Designing an antibody Fv against a DUF503 domain protein from Desulfuromonadales

The site on this DUF503 domain-containing protein posed a problem of mixed chemistry. Its strands and the neighbouring helix were rich in acidic side chains, with arginines and hydrophobic residues scattered among them, so an antibody had to accommodate both kinds of charge while covering the nonpolar patches. All structures and outcomes described here were computed, and none was measured in an experiment.

Target sequence: MVVGVLRLDIRLYDTQSLKQKRSQVNKITARLRSRYPVSVAEVGCQDLLQRAVIGLSMTAGSESQLESVFHKVESEIESCGFAELLDTDVEFLHYGEDFS

Starting antibody: VH: QVQLVESGGGVVQPGRSLRLSCAASGFTFKLYNMHWVRQAPGKGLEWVALILALAGKQYYADSVKGRFTISRDNSKNTVYLQVNTLRAEDTALYYCARSRFHIGGLPSSVFDYWGQGTLVTVSS VL: QSVLTQPPSVSAAPGQMVTISCSGSSSNIGLGDVSWYQHLPGTAPKLLIYDANKRPSGIPDRFSGSKSGTSVTLGITGLQTGDEADYYCGTKDFDKASIVFGGGTKLTVL

Co-folded model of the target and the binder:
Amino acid sequence: MVVGVLRLDIRLYDTQSLKQKRSQVNKITARLRSRYPVSVAEVGCQDLLQRAVIGLSMTAGSESQLESVFHKVESEIESCGFAELLDTDVEFLHYGEDFS
Amino acid sequence: QVQLVESGGGVVQPGRSLRLSCAASGFTFKLYNMHWVRQAPGKGLEWVALILALAGKQYYADSVKGRFTISRDNSKNTVYLQVNTLRAEDTALYYCARSRFHIGGLPSSVFDYWGQGTLVTVSS
Amino acid sequence: QSVLTQPPSVSAAPGQMVTISCSGSSSNIGLGDVSWYQHLPGTAPKLLIYDANKRPSGIPDRFSGSKSGTSVTLGITGLQTGDEADYYCGTKDFDKASIVFGGGTKLTVL
């Protein structure tokens, strides 16, 4: 069993209030939740208008499955039109596969 | 142990091209964001380019946009910098560095390991 | 001109303390935390401080960092001759989606 953790540092354009920012972040997280088997939330920069950190996790049988999904998640951010991906961080955590 | 080994530097004429390579070992290369940072003679450090781990989004300093291309081959644990249309001001020692994105008080990129560098000299 | 401003040089005797300042803006230090790097010419740069005030494993506690608004400070106590190096602050610039460094500070131990 492998757990993948992805953190996304995102610039948001043209946000004029924290309410508007949270609406835009919710559009991103809802889209990711609807398309991919991920747990996702805003995890940083909550009080900043034009910046968000989104964290997500996924469980899979292999790193290759996680990489395929995370690549698509990053591409969704790049294609959304109101946000830009600034940075990422990826971890893979292995559990229970090497009982020796 | 973590190693980053740059190569491909040399003496070239203005307007020519070089391809720099950075061979990585001792860590899971595909999970790390990779950077090039340069130091001109008698000058400080200047960030040049970044390539993200998975999707491979590329970022460039304004001074090199349109002339330099960063790429990676995760199967060879190698990051590349194609340096085109070289100018005298591109003369520098070119370092390869790895980074992780950190969330402390505010998020930051951290260069926790650097190579020894490869020298590019642009000379007529 | 560097985006981040550092003094070009500092000096002190062995056993003394120095501080090195790094001043930026709301688009870099104001939005992101700072790393400090030690660089001996002819060697690889070395991470000293990350997240403005944290030391990686193997960095002695006589190296310290602090942040106030858009400025950061590196502190070095108990100066040793082996501390002679160039010191750089670095952070992300969120308007340019780039990394920026200070111009560097040369530390001389007299």

Numbering runs sequentially along each chain. Antibody residues are marked heavy or light, and unmarked residues belong to the target. At the start, heavy CDR-H1 and CDR-H2 bridged the helix and the strand around Asp87, CDR-H3 lay over the strands, and the light chain reached Arg11, Leu48, Arg51 and Leu86.

Round 1 put tryptophan in place of heavy Leu54, in CDR-H2, and predicted affinity fell. The leucine had rested against Glu67 and Val90. Tryptophan kept both, added Phe70, His71 and Phe92, and hydrogen bonded to Glu74, while light Leu31 gained contact with Arg11. However, heavy Lys30 lost its salt bridges to Glu63 and Glu67, and heavy Leu31 left Val90. The large ring probably won its contacts by displacing CDR-H1.

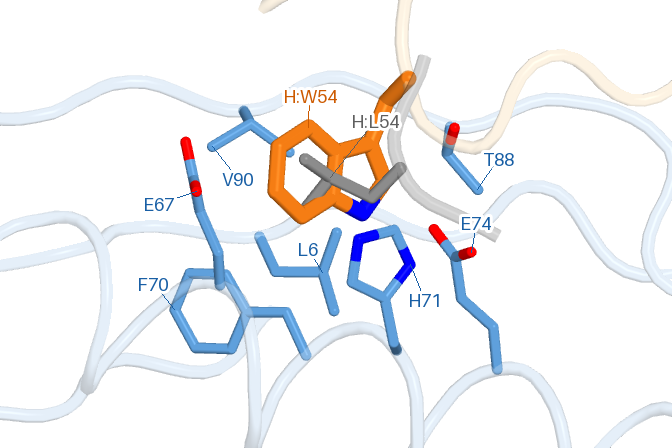
Tryptophan in place of heavy Leu54 near Glu67, Phe70, His71, Glu74 and Val90, with the old side chain gray, the new one orange and target residues blue. Each close-up shows one of several predicted models, with close polar atoms joined by dashes; the text follows the consensus of the predictions, so the two can differ.

With tyrosine in place of heavy Leu54, round 2 also underperformed the starting design in silico. Tyrosine kept the leucine's partners, added Phe70, His71 and Glu74, and hydrogen bonded to the Glu67 backbone. These gains did not explain the decline, although both results suggested that an aromatic ring fitted less comfortably against the helix than leucine.

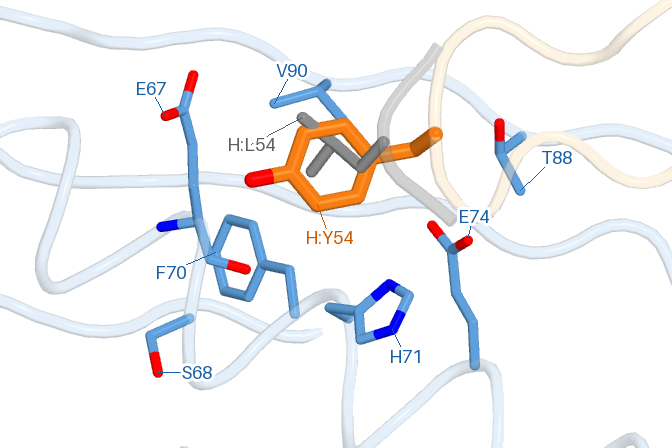
Tyrosine in place of heavy Leu54, beside Glu67, Phe70, His71, Glu74 and Val90.

Round 3 combined phenylalanine in place of heavy Leu52, glutamate in place of heavy Arg100 and methionine in place of heavy Phe101. Computed binding went down sharply, and no reliable complex emerged. Originally, heavy Leu52 had covered Leu85 and Asp87, heavy Arg100 had paired with Asp89, and heavy Phe101 had spread across Arg7, Asp9, Val53, Thr88 and Asp89. Glutamate beside Asp89 may have been repelled, but the three effects could not be separated.

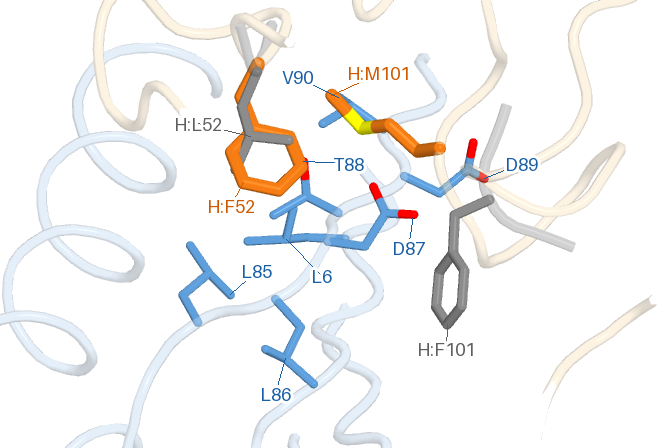
Methionine in place of heavy Phe101 and phenylalanine in place of heavy Leu52, laid onto the earlier pose by Leu85 through Val90.

In round 4, serine in place of heavy Pro107 had a strongly negative predicted effect. This CDR-H3 proline had made no consistent contact with the target, yet the variant could not be placed with confidence. Proline restricts the backbone, so it may have held the loop in a useful shape.

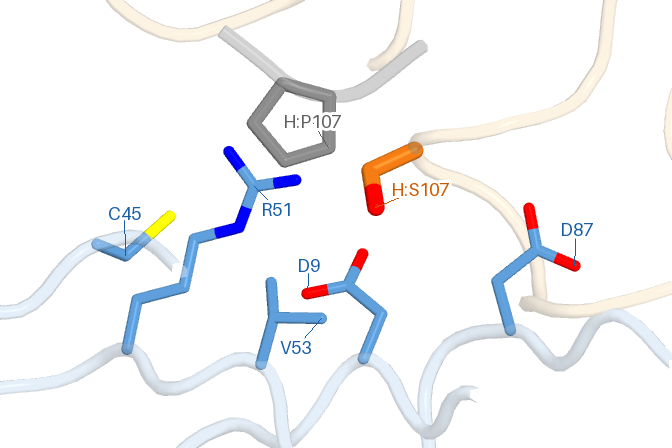
Serine in place of heavy Pro107, laid onto the earlier pose near Asp9, Arg51, Val53 and Asp87.

Round 5 tried tyrosine in place of heavy Leu52, and predicted affinity was much lower. The leucine's fit against Leu85 and Asp87 gave way to an uncertain pose. This CDR-H2 position probably had too little room for a long, rigid ring.

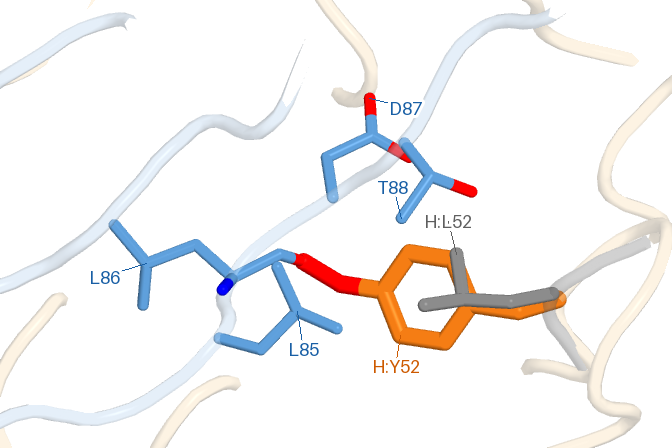
Tyrosine in place of heavy Leu52, with Leu85, Leu86, Asp87 and Thr88.

Computed binding went down in round 6, with isoleucine in place of heavy Asn33 in CDR-H1. The asparagine had hydrogen bonded to Asp87 and the Thr88 backbone, whereas isoleucine only grazed them. Heavy Pro107 gained contacts with Asp9 and Val53, but these apparently could not compensate for putting a hydrocarbon where polar groups needed a partner.

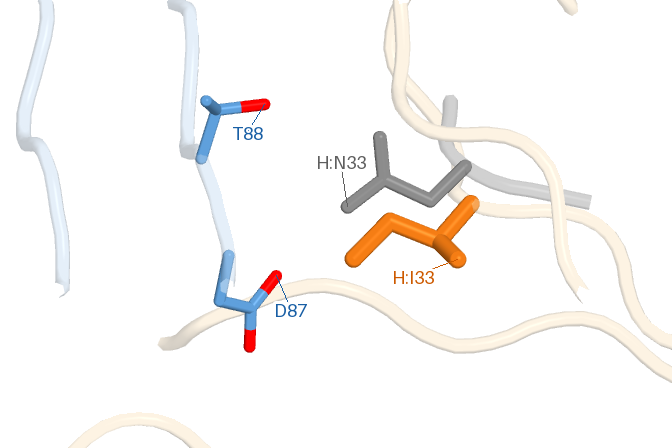
Isoleucine in place of heavy Asn33, next to Asp87 and Thr88.

Round 7 introduced tyrosine in place of light Lys92, in CDR-L3, and predicted affinity fell steeply. The lysine had lain along Leu86 and hydrogen bonded to its backbone, while the variant had no dependable pose. A slender, flexible chain ending in an amine likely reached that backbone in a way tyrosine could not.

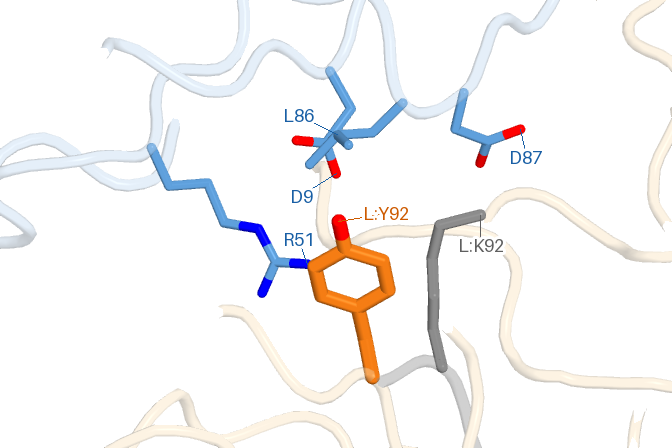
Tyrosine in place of light Lys92, near Asp9, Arg51, Leu86 and Asp87.

Round 8 brought phenylalanine in place of heavy Leu31, methionine in place of heavy Pro107 and methionine in place of light Leu31. The variant underperformed badly in silico, with its placement unresolved. Heavy Leu31 had covered Val90 and Phe92, and light Leu31 had touched Leu48 and bonded through its backbone to Arg51. Losing the proline might have been enough, given round 4, so neither leucine replacement could be judged.

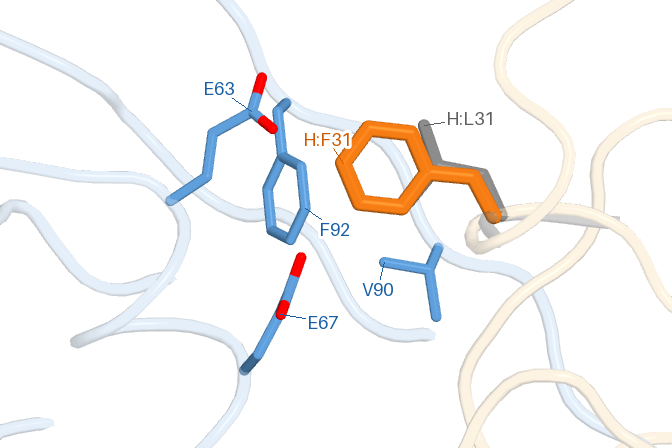
Phenylalanine in place of heavy Leu31, laid onto the earlier pose beside Glu63, Glu67, Val90 and Phe92.

In round 9, glutamine in place of heavy Leu52, histidine in place of heavy Arg100 and aspartate in place of heavy Phe101 gave a much lower predicted affinity. No trustworthy pose remained. The set removed two hydrophobic side chains and the arginine that paired with Asp89, and it put an acid near Asp9 and Asp89. Any of these could have contributed.

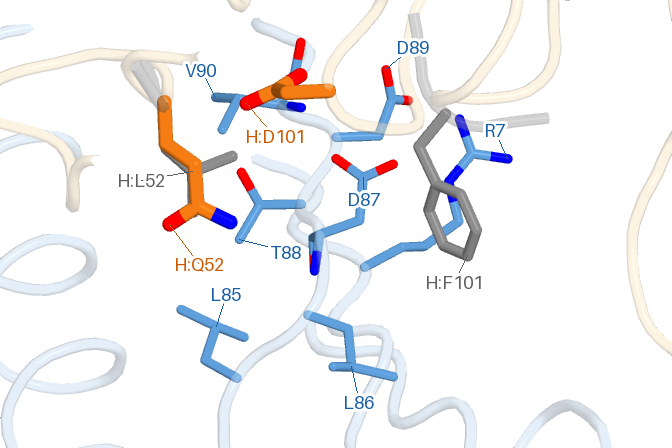
Aspartate in place of heavy Phe101 and glutamine in place of heavy Leu52, laid onto the earlier pose with Arg7 and Leu85 through Val90.

The predicted effect of round 10, asparagine in place of heavy Ala55 in CDR-H2, was negative. Alanine had just brushed His71, while asparagine met Glu74 and hydrogen bonded to it. Meanwhile, heavy Leu31 lost its packing against Val90 and light Lys92 its packing against Leu86. As in round 1, a new bond on the helix seemed to come at the expense of the fit elsewhere.

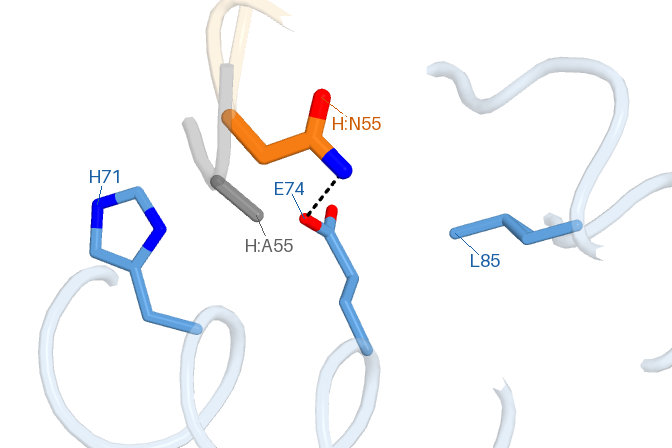
Asparagine in place of heavy Ala55, with His71, Glu74 and Leu85.

Round 11 used serine in place of heavy Lys30, serine in place of heavy Asn33 and tyrosine in place of light Leu31, and computed binding went far down. The complex was too uncertain to inspect. Serine could not reproduce the lysine's salt bridges to Glu63 and Glu67 and may have been too short for the asparagine's hydrogen bonds, while tyrosine added bulk near Leu48. The share of each was unknown.

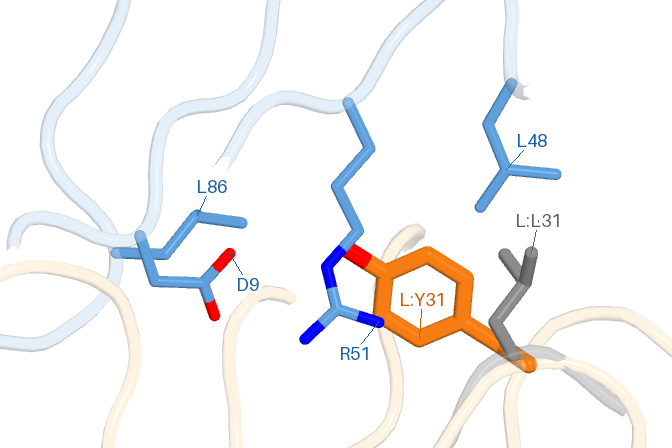
Tyrosine in place of light Leu31, laid onto the earlier pose near Asp9, Leu48, Arg51 and Leu86.

With glutamate in place of heavy Leu52 in round 12, predicted affinity fell heavily and the pose was again unreliable. A carboxylate where leucine had covered Leu85 and Asp87 would probably be poorly hydrated and repelled by the aspartate. Together with round 5, this suggested that the position needed a nonpolar side chain of moderate size.

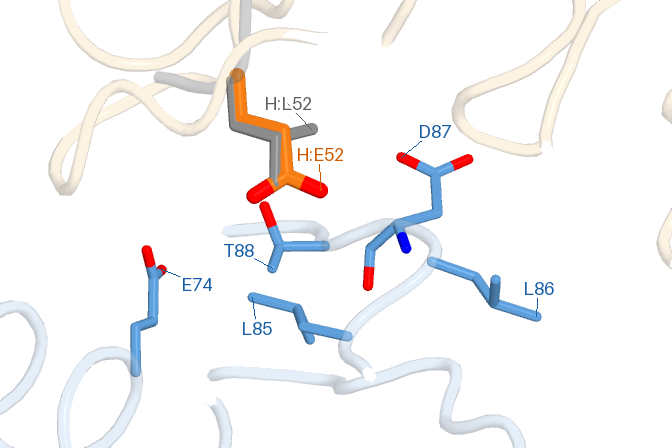
Glutamate in place of heavy Leu52, laid onto the earlier pose by Glu74, Leu85 and Asp87.

Round 13 put leucine in place of heavy Phe101, in CDR-H3, and predicted affinity rose. Leucine gave up the ring's packing against Arg7 and Val53, kept Asp9, Thr88 and Asp89, and added Asp87. The smaller side chain may have settled more easily among these mostly polar residues. This variant replaced the starting antibody as the best design so far.

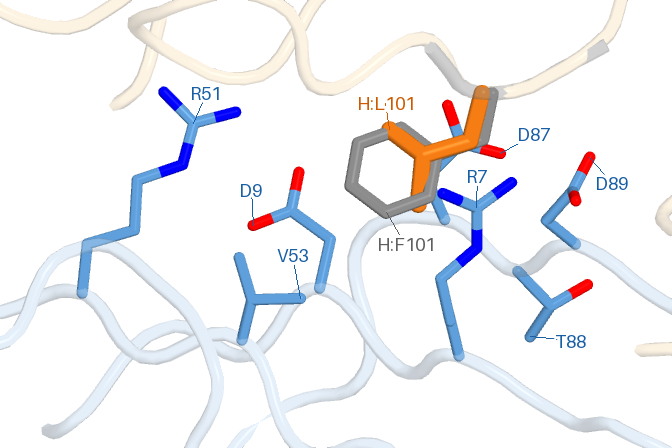
Leucine in place of heavy Phe101, among Arg7, Asp9, Val53, Asp87, Thr88 and Asp89.

Round 14 added serine in place of heavy His102, and the result outperformed the best design so far in silico. Neither residue touched the target consistently, so direct contacts did not account for the gain. A small side chain may have eased the conformation of CDR-H3. The serine was carried forward with heavy Leu101.

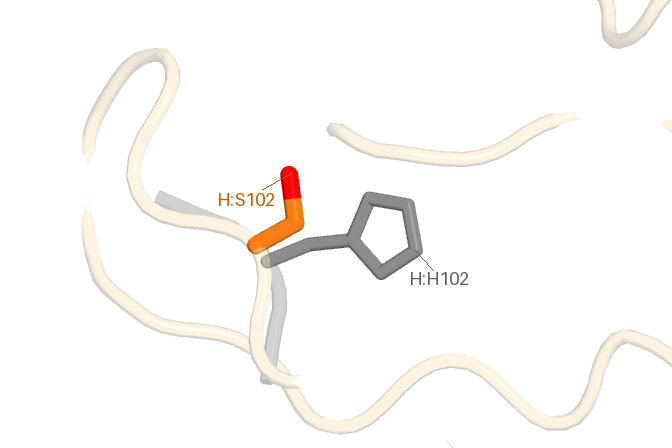
Serine in place of heavy His102, with no target residue close enough to be drawn.

Round 15 combined aspartate in place of heavy Leu52, methionine in place of heavy Leu54 and glycine in place of light Asp95. The predicted effect was large and negative, leaving no credible pose. In the best design so far, heavy Leu52 had touched Leu85, heavy Leu54 had met Phe70, Glu74 and Val90, and light Asp95 had bonded through its backbone to Arg11. The acid at heavy position 52 recalled round 12, though it was not isolated here.

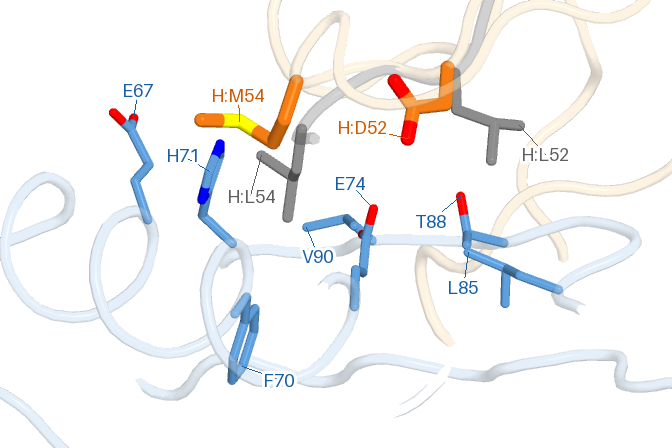
Methionine in place of heavy Leu54 and aspartate in place of heavy Leu52, laid onto the earlier pose near Phe70, Glu74, Leu85 and Val90.

In round 16, phenylalanine in place of heavy Leu101 lowered predicted affinity. With heavy Ser102 present, the leucine had formed backbone hydrogen bonds to Arg7 and Asp89. The restored ring regained packing against Arg7 and Val53 but lost the bond to Asp89, suggesting that its bulk held the loop off the strand. Leucine stayed.

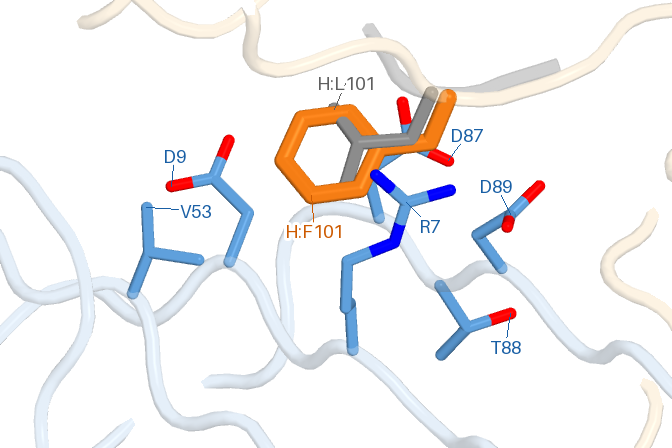
Phenylalanine in place of heavy Leu101, among Arg7, Asp9, Val53, Asp87, Thr88 and Asp89.

Round 17 brought arginine in place of heavy Tyr32, glycine in place of heavy Arg100 and lysine in place of heavy Leu101, and computed binding went up. Heavy position 32 had no lasting contact before or after. Heavy Arg100 had paired with Asp89 and Glu91 but had also sat close to the like charge of Arg7, and glycine removed both the attraction and the repulsion. Heavy Lys101 left the leucine's site to form a salt bridge with Glu91.

Around these replacements, heavy Ser102 now bonded to Asp89 through both backbone and side chain, and heavy Leu31 reached Glu91. Heavy Leu52 lost Leu85, heavy Ile103 lost Val53 and heavy Pro107 lost Asp9. CDR-H3 appeared to have rearranged, perhaps helped by the flexible glycine, but no single replacement could be credited. All three were kept.

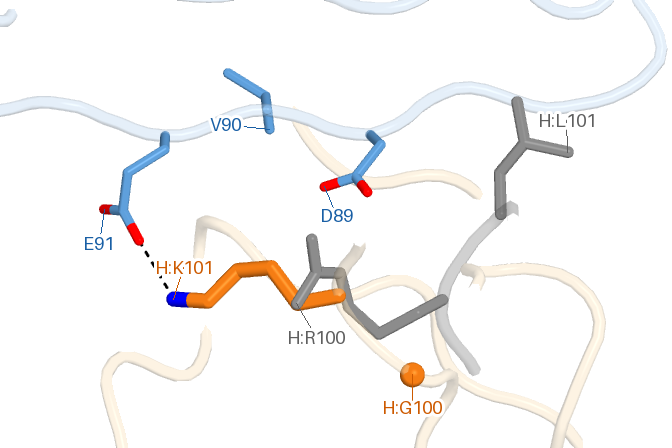
Lysine in place of heavy Leu101 and glycine in place of heavy Arg100, with the old antibody laid onto the new pose near Asp89, Val90 and Glu91.

This was the best design overall, with a confidently modelled interface and a predicted affinity far higher than at the start. It differed from the starting antibody at heavy Arg32, Gly100, Lys101 and Ser102.

Final antibody: VH: QVQLVESGGGVVQPGRSLRLSCAASGFTFKLRNMHWVRQAPGKGLEWVALILALAGKQYYADSVKGRFTISRDNSKNTVYLQVNTLRAEDTALYYCARSGKSIGGLPSSVFDYWGQGTLVTVSS VL: QSVLTQPPSVSAAPGQMVTISCSGSSSNIGLGDVSWYQHLPGTAPKLLIYDANKRPSGIPDRFSGSKSGTSVTLGITGLQTGDEADYYCGTKDFDKASIVFGGGTKLTVL

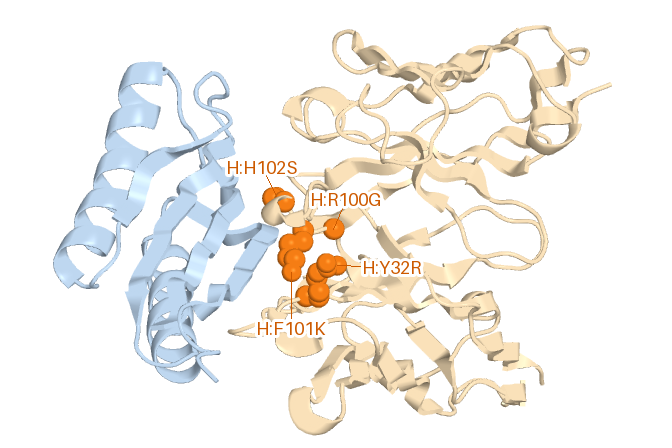
The whole final complex, with the target pale blue, the antibody pale orange and the side chains that differ from the start as orange spheres.

The predictions favored a binder that met this target's charges with well-placed partners. In the final model, heavy Lys30 paired with Glu63 and Glu67, heavy Lys57 with Glu78 and Glu84, and heavy Lys101 with Glu91, while light Asp33 and light Asp95 answered Arg51 and Arg11. The strand from Leu85 to Asp89 called for hydrogen bonding groups, supplied by heavy Asn33, Tyr59, Ser102 and Ser108 and by light Lys92. Heavy Leu31 and Leu54 covered the nonpolar patch around Phe70, Val90 and Phe92, and light Phe94 lay against Arg11, Arg51 and Leu86.

The predictions also favored keeping leucine at heavy 52, alanine at heavy 55 and proline at heavy 107, despite their modest direct contacts. They argued against aromatic rings at heavy 52, 54 and 101 and light 92, an acid at heavy 52, and a hydrophobic residue at heavy 33. The computed gains all involved heavy positions 100 to 102 in CDR-H3, whereas extra bulk and new hydrogen bonds against the helix did not pay.